This site on a Chroococcidiopsis transposase asks a binder to satisfy nonpolar, polar and charged groups side by side. A strand offers hydrophobic side chains and backbone hydrogen-bonding groups, a neighbouring helix mixes small residues with basic ones, and an acidic residue sits in the loop beyond it.

Target sequence: MFIRIKQVKGNSYFYLMESQGVEGKPHPVPKTIAYLGNQKAAISRLKASDYPAKDKLLSQVRAATPSVGKNQGKRGRPKQNPPA

Starting nanobody: QVQLVESGGGSVQAGGSLRLSCAASGNTLYLDGMGWFRQAPGKEREGVAALNAQGGTTYYADSVKGRFTVSLDNAKNTVYLQMNSLKPEDTALYYCAAMYIFRIDDTLEASYYKYWGQGTQVTVSA

Modelled complex:
């Protein structure tokens, strides 16, 4: 399991990833297995989870650099959950 | 902790309808997935329907597609299961379940759901 980050309109959203076997492919392929939301939501969801790797995943989420310019003007509060 | 309470079970003739409710309470912030499971006597528990709270996306077992609809009322922290065109094989104890991290790679896998209700009985007579 590992974290992938997607930038949407200057906001960071966090995805839980896992490499999975796919029929007809020689190697495991990374797949999105969950949407964690923005940094605050991702931290809260991971803390509440029972995943054995949660401390590693939390470190990856916490190490992410916030978007430049957050709280400037009418950028507003980031959405907790991005569109797909 | 999250507590889940099911209601709306009962007896109905085949072809009838029932609506199940599941009220969530406790630490419900960031709950991301809610679902319905069922267990008939002598059978394994099986997934019926699930909902991703983030976008409202719904998932169904093939045996209930087109007959059952899962929905969420965010204001009441309540998930519903509308069951139409009920069949005798739908007879089971129905459980509500929830989790903070919704697994989109296997939406109806019971082992991914952390919180469970007590169950409500649905009985469909021929």
């Amino acid at each position: 399991m590992f974290i992938r980050i997607k930038q949407v309109k200057g906001n960071s959203y966090f995805y839980l990833m896992e490499s999975q076997g796919v029929e007809g492919k020689p190697h495991p392929v990374p797949k999105t297995i969950a949407y964690l939301g923005n940094q605050k939501a991702a931290i809260s969801r991971l803390k509440a989870s029972d995943y054995p790797a949660k401390d590693k995943l939390l470190s990856q989420v916490r190490a992410a650099t916030p978007s430049v310019g957050k709280n400037q003007g009418k950028r507003g509060r980031p959405k907790q959950n991005p569109p797909a | 902790q999250v507590q889940l309470v099911e209601s709306g079970g009962g007896s109905v003739q085949a072809g009838g309808s029932l609506r199940l409710s599941c009220a969530a309470s406790g630490n419900t912030l960031y709950l991301d997935g809610m679902g319905w499971f069922r267990q008939a006597p002598g059978k394994e528990r099986e997934g019926v329907a699930a909902l991703n709270a983030q976008g409202g996306t719904t998932y169904y077992a093939d045996s209930v597609k087109g007959r059952f609809t899962v929905s969420l009322d965010n204001a009441k922290n309540t998930v519903y299961l509308q069951m139409n065109s009920l069949k005798p094989e739908d007879t089971a104890l129905y459980y509500c379940a929830a989790m903070y991290i919704f697994r989109i790679d296997d939406t109806l896998e019971a082992s991914y759901y952390k919180y469970w209700g007590q169950g409500t009985q649905v009985t469909v007579s021929a």

Every structure and outcome here is computed rather than measured, with effects on binding inferred from how the modelled interfaces score. Numbering is sequential along each chain and follows no antibody scheme.

At the start, binder Tyr30 in CDR1 lies against the helix, and Gln54 in CDR2 hydrogen-bonds to the strand. CDR3 spans both, from Tyr100 and Ile101 at target Arg45 to Ile104 on the strand, while its Lys114 pairs with target Asp50. All edits are to the binder.

## Candidate 1: position 109

Serine goes in place of Glu109, a CDR3 residue with no stable contact to the target. The candidate scores above the starting design and becomes the running best. Serine makes no lasting contact either, and binder Lys114 loses a hydrogen bond to the backbone of target Ala48, so the contacts do not explain the gain.

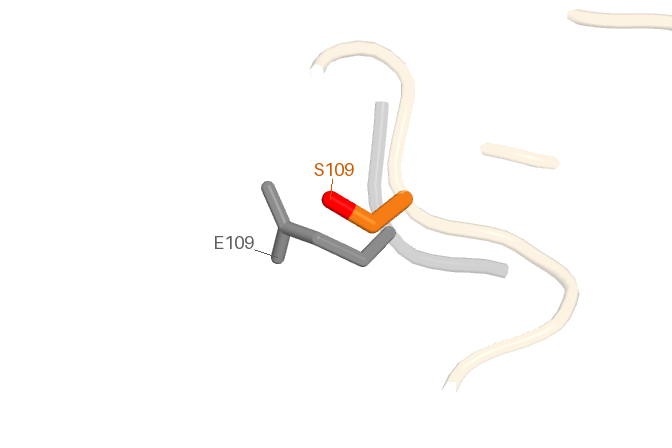
Serine (orange) in place of Glu109 (gray), with no target residue (blue in the close-ups) near enough to draw. These views use one predicted model apiece and draw its polar contacts as dashes; the discussion ignores those that don't recur across predictions.

## Candidate 2: position 105

The edit is glutamate in place of Asp105, which rests on target Ile33, hydrogen-bonds to Gln20 and sits near the like-charged Glu18. It scores far below the running best. Glutamate trades those contacts for a salt bridge with target Lys31, and binder Tyr30 leaves target Gln80. The shorter acid may simply fit better, despite the nearby negative charge.

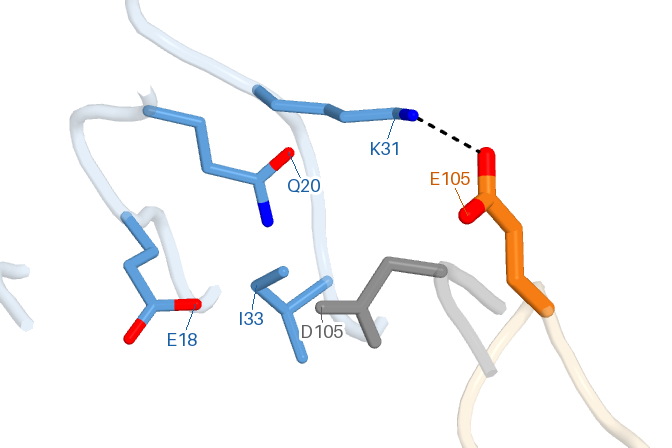
Glutamate in place of Asp105, with target Glu18, Gln20, Lys31 and Ile33.

## Candidate 3: position 104

Leucine stands in place of Ile104, which lies against target Thr32, Ile33 and Tyr35 and bonds backbone to backbone with Ile33. The result is about level with the running best, and isoleucine stays. Leucine preserves the hydrogen bond and touches target Ala34 instead of Thr32. Either aliphatic shape seems able to cover the strand while the backbones pair.

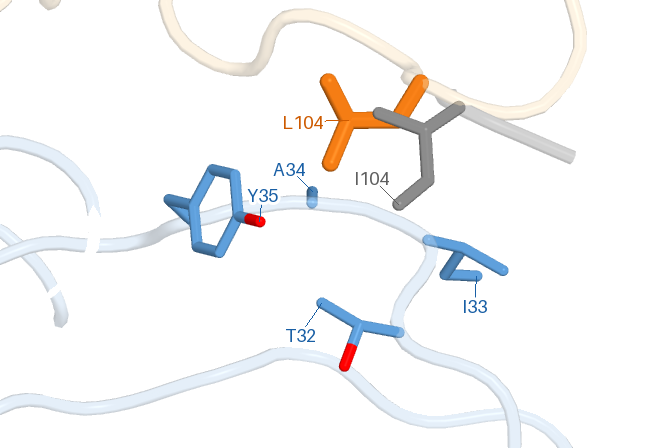
Leucine in place of Ile104, with target Thr32, Ile33, Ala34 and Tyr35.

## Candidate 4: position 102

This candidate has tryptophan in place of Phe102, a CDR3 residue that only grazes target Ile33 and Ala34. It scores far below the running best. No reliable pose emerges, so the cause is uncertain, though the larger ring may crowd the loop.

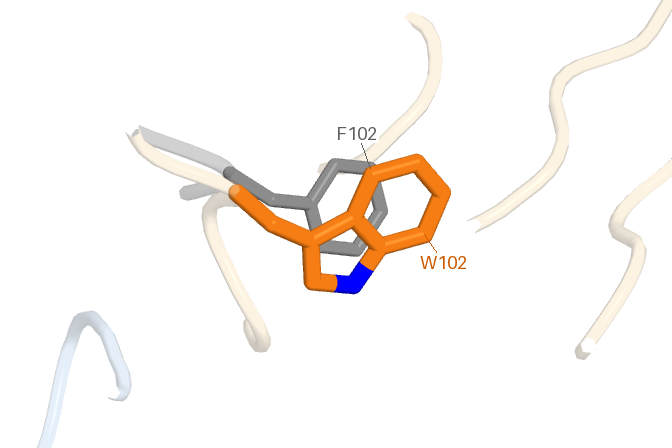
Tryptophan in place of Phe102, with no target residue close enough to draw.

## Candidate 5: position 102

With leucine in place of Phe102, the same light contact with target Ile33 and Ala34 is at stake. The candidate scores about even with the running best and is not kept. Leucine brushes the same pair, while binder Gln54 gains contact with target Arg45 and binder Ile101 loses target Tyr51. The position apparently needs no aromatic ring and accepts a smaller side chain more readily than a larger one.

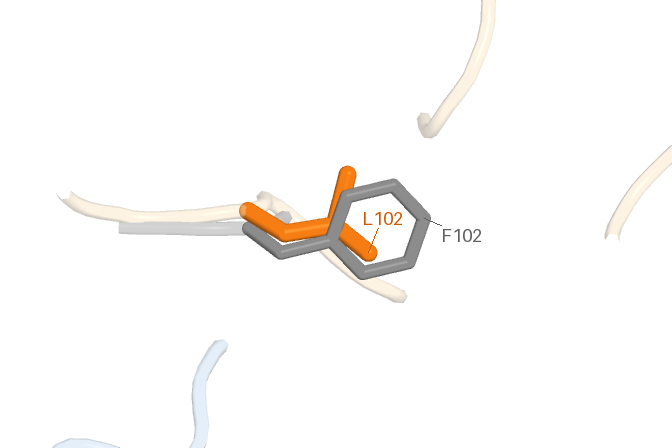
Leucine in place of Phe102, with no target residue in drawing range.

## Candidate 6: position 30

Leucine goes in place of Tyr30, which covers target Ala41, Ser44, Arg45 and Gln80 and hydrogen-bonds to Arg45 through its backbone. The score falls far below that of the running best. Leucine retains only target Ser44, and binder Tyr100 also stops packing against target Arg45. A broad, flat ring probably spans this helix face in a way that a branched chain cannot.

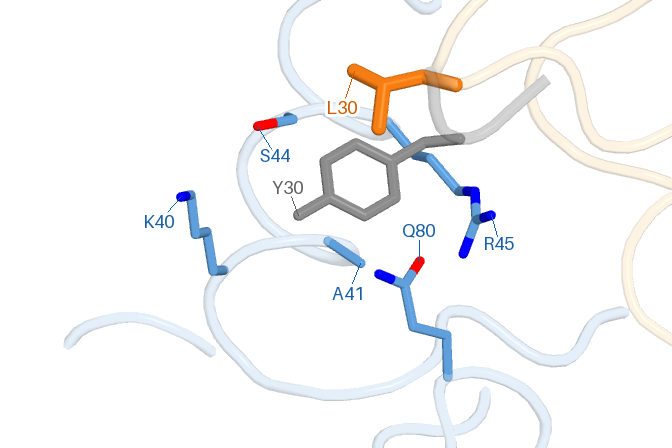
Leucine in place of Tyr30, with target Lys40, Ala41, Ser44, Arg45 and Gln80.

## Candidate 7: position 99

The edit puts aspartate in place of Met99, a CDR3 residue in marginal contact with target Ala48 and Ser49. Scoring above the running best, it is carried forward. Aspartate has no steady partner on the target, but binder Gln54 now packs against and hydrogen-bonds to target Arg45, while binder Tyr30 loses target Gln80. The benefit may be indirect, through loop shape or overall charge.

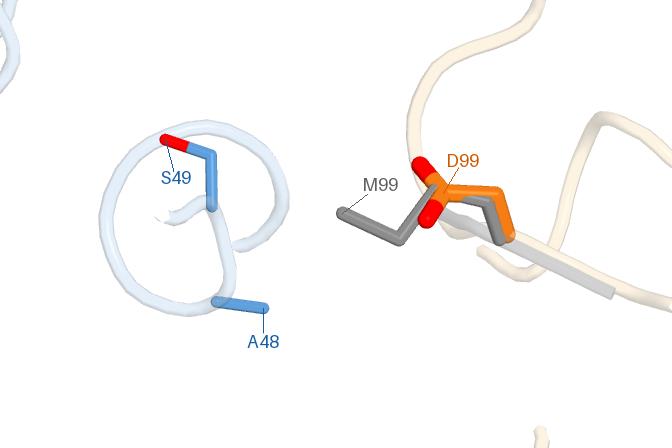
Aspartate in place of Met99, with target Ala48 and Ser49.

## Candidate 8: position 54

Arginine is tried in place of Gln54, which hydrogen-bonds to the target's Tyr35 backbone and both bonds to and leans on its Arg45. The two designs score about the same, so glutamine remains. Arginine lies along target Tyr35, Asn81 and Pro82. Binder Asp32 gains a salt bridge with target Arg45 as binder Arg103 loses one with target Glu18, and the gains and losses plausibly cancel.

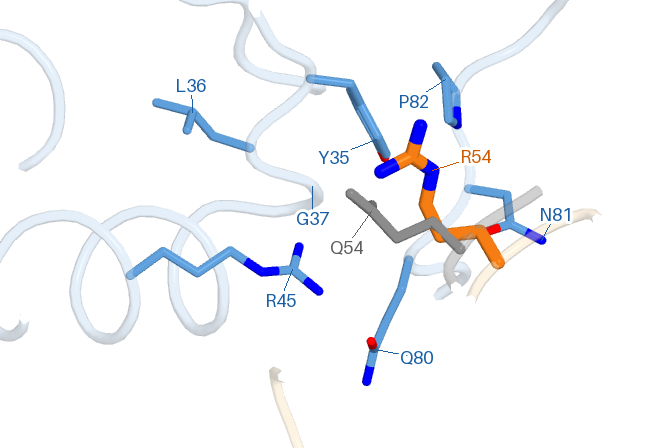
Arginine in place of Gln54, with target residues including Tyr35, Arg45, Asn81 and Pro82.

## Candidate 9: position 114

Here leucine is in place of Lys114, which in the running best forms a salt bridge with target Asp50 and a hydrogen bond to the Ala48 backbone. The candidate scores far below that design. Its complex cannot be modelled with confidence. Leucine can make neither polar interaction, which suggests that the lysine's charged tip anchors this end of CDR3.

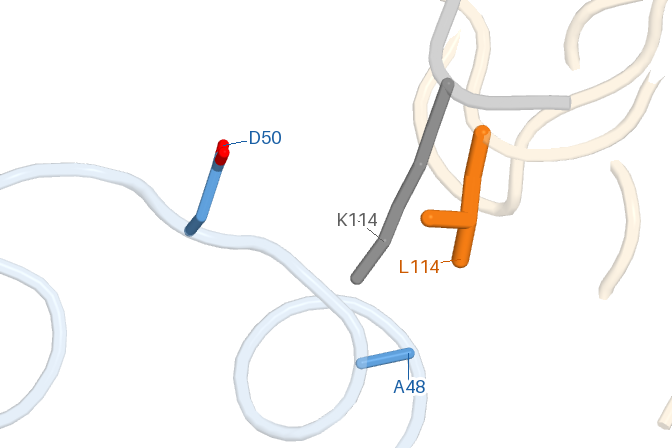
Leucine in place of Lys114, with target Ala48 and Asp50.

## Candidate 10: positions 29, 52 and 106

Three edits come together: glutamate in place of Leu29, methionine in place of Asn52 and asparagine in place of Asp106. None of the old residues, one in each CDR, touches the target consistently. The combination scores above the running best, and all three are kept.

Met52 settles against target Tyr35, Glu29 skims target Gln80, and Asn106 finds no stable partner. Binder Tyr30 regains target Gln80, while binder Gln54 loses its hydrogen bond to target Arg45. Methionine's flexible, polarizable side chain suits an aromatic neighbour, but no single edit can be given the credit.

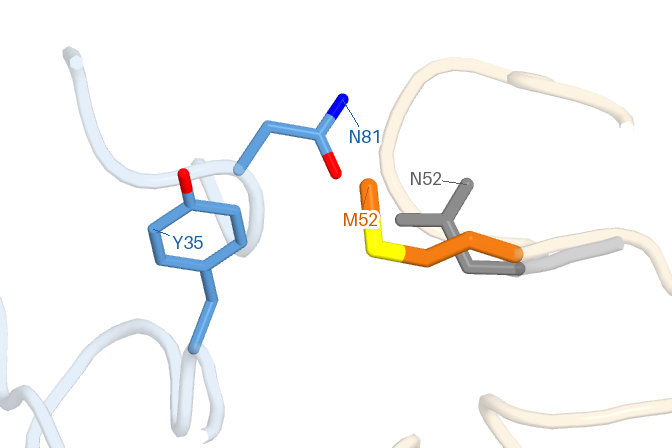
Methionine in place of Asn52, with target Tyr35 and Asn81.

## Candidate 11: position 30

Phenylalanine in place of Tyr30 removes the hydroxyl from the residue lying on target Ala41, Ser44, Arg45 and Gln80. It scores on a par with the running best, which keeps tyrosine. Phenylalanine holds all those contacts and the backbone hydrogen bond, and adds target Lys40. Taken with the leucine result, this points to the ring as the useful feature.

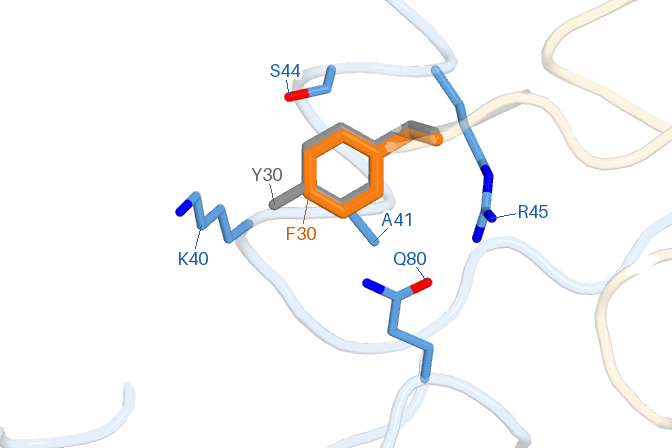
Phenylalanine in place of Tyr30, with target Lys40, Ala41, Ser44, Arg45 and Gln80.

## Candidate 12: positions 31, 54 and 105

This candidate combines tryptophan in place of Leu31, asparagine in place of Gln54 and glycine in place of Asp105. Leu31 only just reaches target Arg45. Gln54 bonds to the target's Tyr35 backbone and touches its Arg45, Asn81 and Pro82, and Asp105 rests on target Ile33 near Glu18.

Together the edits score far below the running best, and the pose is unreliable. Added bulk, a shorter amide or a looser CDR3 could each be responsible.

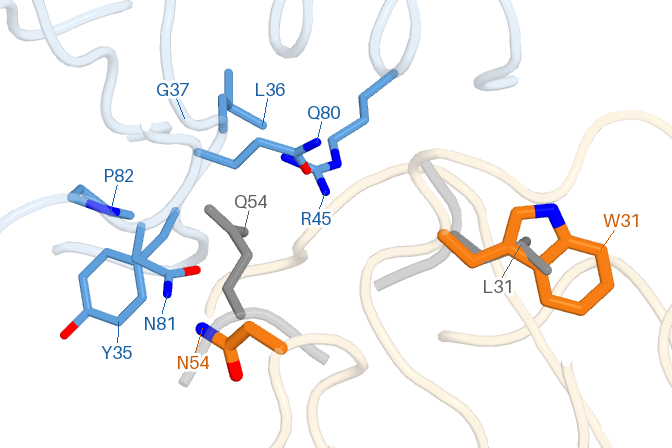
Asparagine in place of Gln54 and tryptophan in place of Leu31, laid onto the earlier design's pose, with target residues including Tyr35, Arg45 and Asn81.

## Candidate 13: position 55

Phenylalanine goes in place of Gly55, a CDR2 residue in faint contact with target Asn81. The score is essentially unchanged, and glycine stays. The ring reaches target Tyr35, Pro82 and Pro83, and binder Gln54 adds a backbone hydrogen bond to target Asn81. Much of this contact is with the end of the target chain, which may be too mobile to reward it.

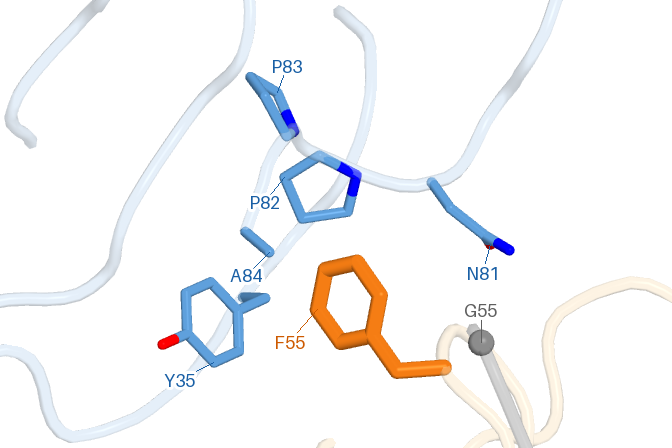
Phenylalanine in place of Gly55, with target Tyr35, Asn81, Pro82, Pro83 and Ala84.

## Candidate 14: positions 54, 101 and 105

The edits are valine in place of Gln54, phenylalanine in place of Ile101 and glycine in place of Asp105. Ile101 nestles among target Leu36, Arg45 and Tyr51, Gln54 spans target Tyr35, Arg45, Asn81 and Pro82, and Asp105 touches target Ile33.

This set scores far below the running best and yields no trustworthy pose. Valine cannot make glutamine's side-chain hydrogen bond, and phenylalanine may overfill its space. Gly105 is shared with candidate 12, but its own effect is not isolated.

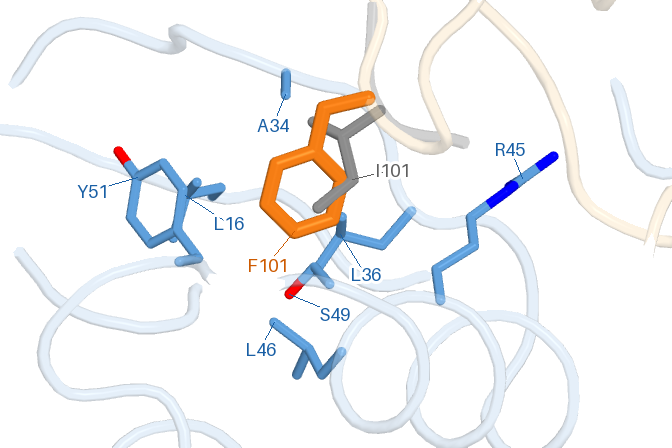
Phenylalanine in place of Ile101, with target residues including Leu36, Arg45, Leu46 and Tyr51.

## Candidate 15: position 54

Arginine in place of Gln54 returns, now alongside the edits from candidate 10. The glutamine bonds to the target's Tyr35 backbone and touches its Arg45, Asn81 and Pro82. This time the edit scores below the running best. Arginine lies along target Asn81, Pro82 and Pro83 and bonds to the Pro82 backbone, while binder Met52 loses target Tyr35. Unlike in candidate 8, arginine also misses that tyrosine, which may explain why a once-neutral edit now has a cost.

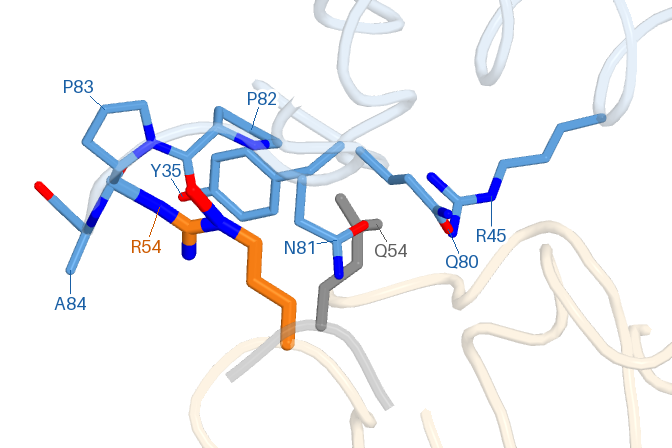
Arginine in place of Gln54, with target residues including Tyr35, Asn81, Pro82 and Pro83.

## Candidate 16: position 32

Serine stands in place of Asp32, a CDR1 residue that now only brushes target Tyr35 and Arg45. The candidate scores below the running best. Serine touches the same pair lightly, binder Gln54 shifts its hydrogen bond from target Tyr35 to Asn81, and binder Ile101 gains target Leu46. The cost may come from the shifted bond or from removing a negative charge near target Arg45.

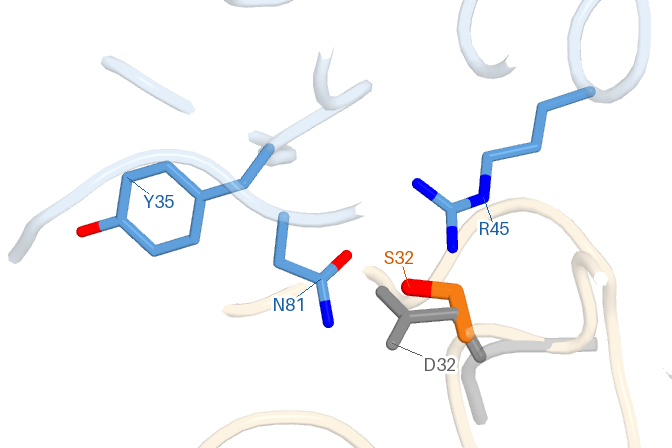
Serine in place of Asp32, with target Tyr35, Arg45 and Asn81.

## Candidate 17: positions 30, 100 and 103

Leucine in place of Tyr30 comes with alanine in place of both Tyr100 and Arg103. Tyr30 covers the target helix and Gln80, Tyr100 lies on target Arg45 and Ala48, and both make backbone hydrogen bonds to Arg45. Binder Arg103 touches target Ile33 and bonds to Tyr51.

The result is far below the running best, with no dependable pose. Leu30 is already very costly alone in candidate 6, so little can be concluded about either alanine.

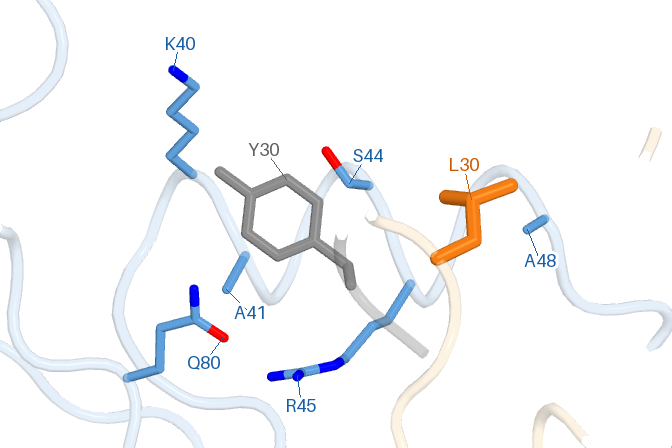
Leucine in place of Tyr30, laid onto the earlier design's pose, with target residues including Ala41, Ser44, Arg45 and Gln80.

## Candidate 18: position 55

The edit is leucine in place of Gly55, which grazes target Asn81. It scores about level with the running best and is not adopted. Leucine meets target Tyr35, but as with phenylalanine, extra nonpolar contact from this position seems to add little.

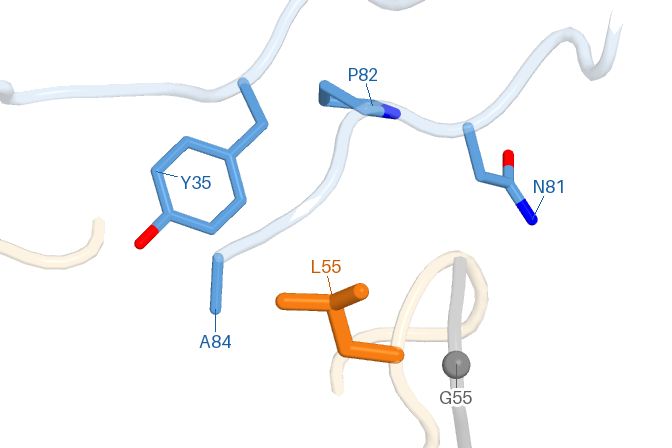
Leucine in place of Gly55, with target Tyr35, Asn81, Pro82 and Ala84.

## What the predictions favor

The best design overall is candidate 10, which carries Glu29, Met52, Asp99, Asn106 and Ser109. It scores far above the start, and its interface is predicted with confidence.

Final sequence: QVQLVESGGGSVQAGGSLRLSCAASGNTEYLDGMGWFRQAPGKEREGVAALMAQGGTTYYADSVKGRFTVSLDNAKNTVYLQMNSLKPEDTALYYCAADYIFRIDNTLSASYYKYWGQGTQVTVSA

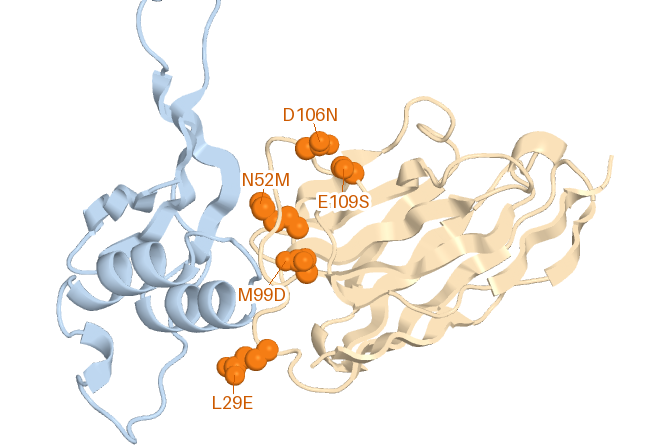
The whole final complex, with the target pale blue, the binder pale orange and the side chains that differ from the start as orange spheres.

Along the target helix, the predictions favor an aromatic ring at binder position 30, either tyrosine or phenylalanine. Binder Tyr100 and Ile101 join it around target Arg45, though neither is edited alone, and aspartate is preferred to serine at position 32. Beyond the helix, they favor lysine at 114 to pair with target Asp50.

Along the strand, the modelled interface rests on isoleucine or leucine at binder position 104, bonded to the backbone of target Ile33 and flanked by binder Arg103 and Asp105. Binder Gln54 and Met52 engage target Tyr35 through a hydrogen bond and packing, respectively.

The predictions argue against leucine at 30 or 114, tryptophan at 102, glutamate at 105 and, in the final design, arginine at 54. Bulk at 55 brings no computed benefit. Every predicted gain comes from editing residues that had little or no target contact, so the favored approach is to preserve the main contacts and vary the positions around them.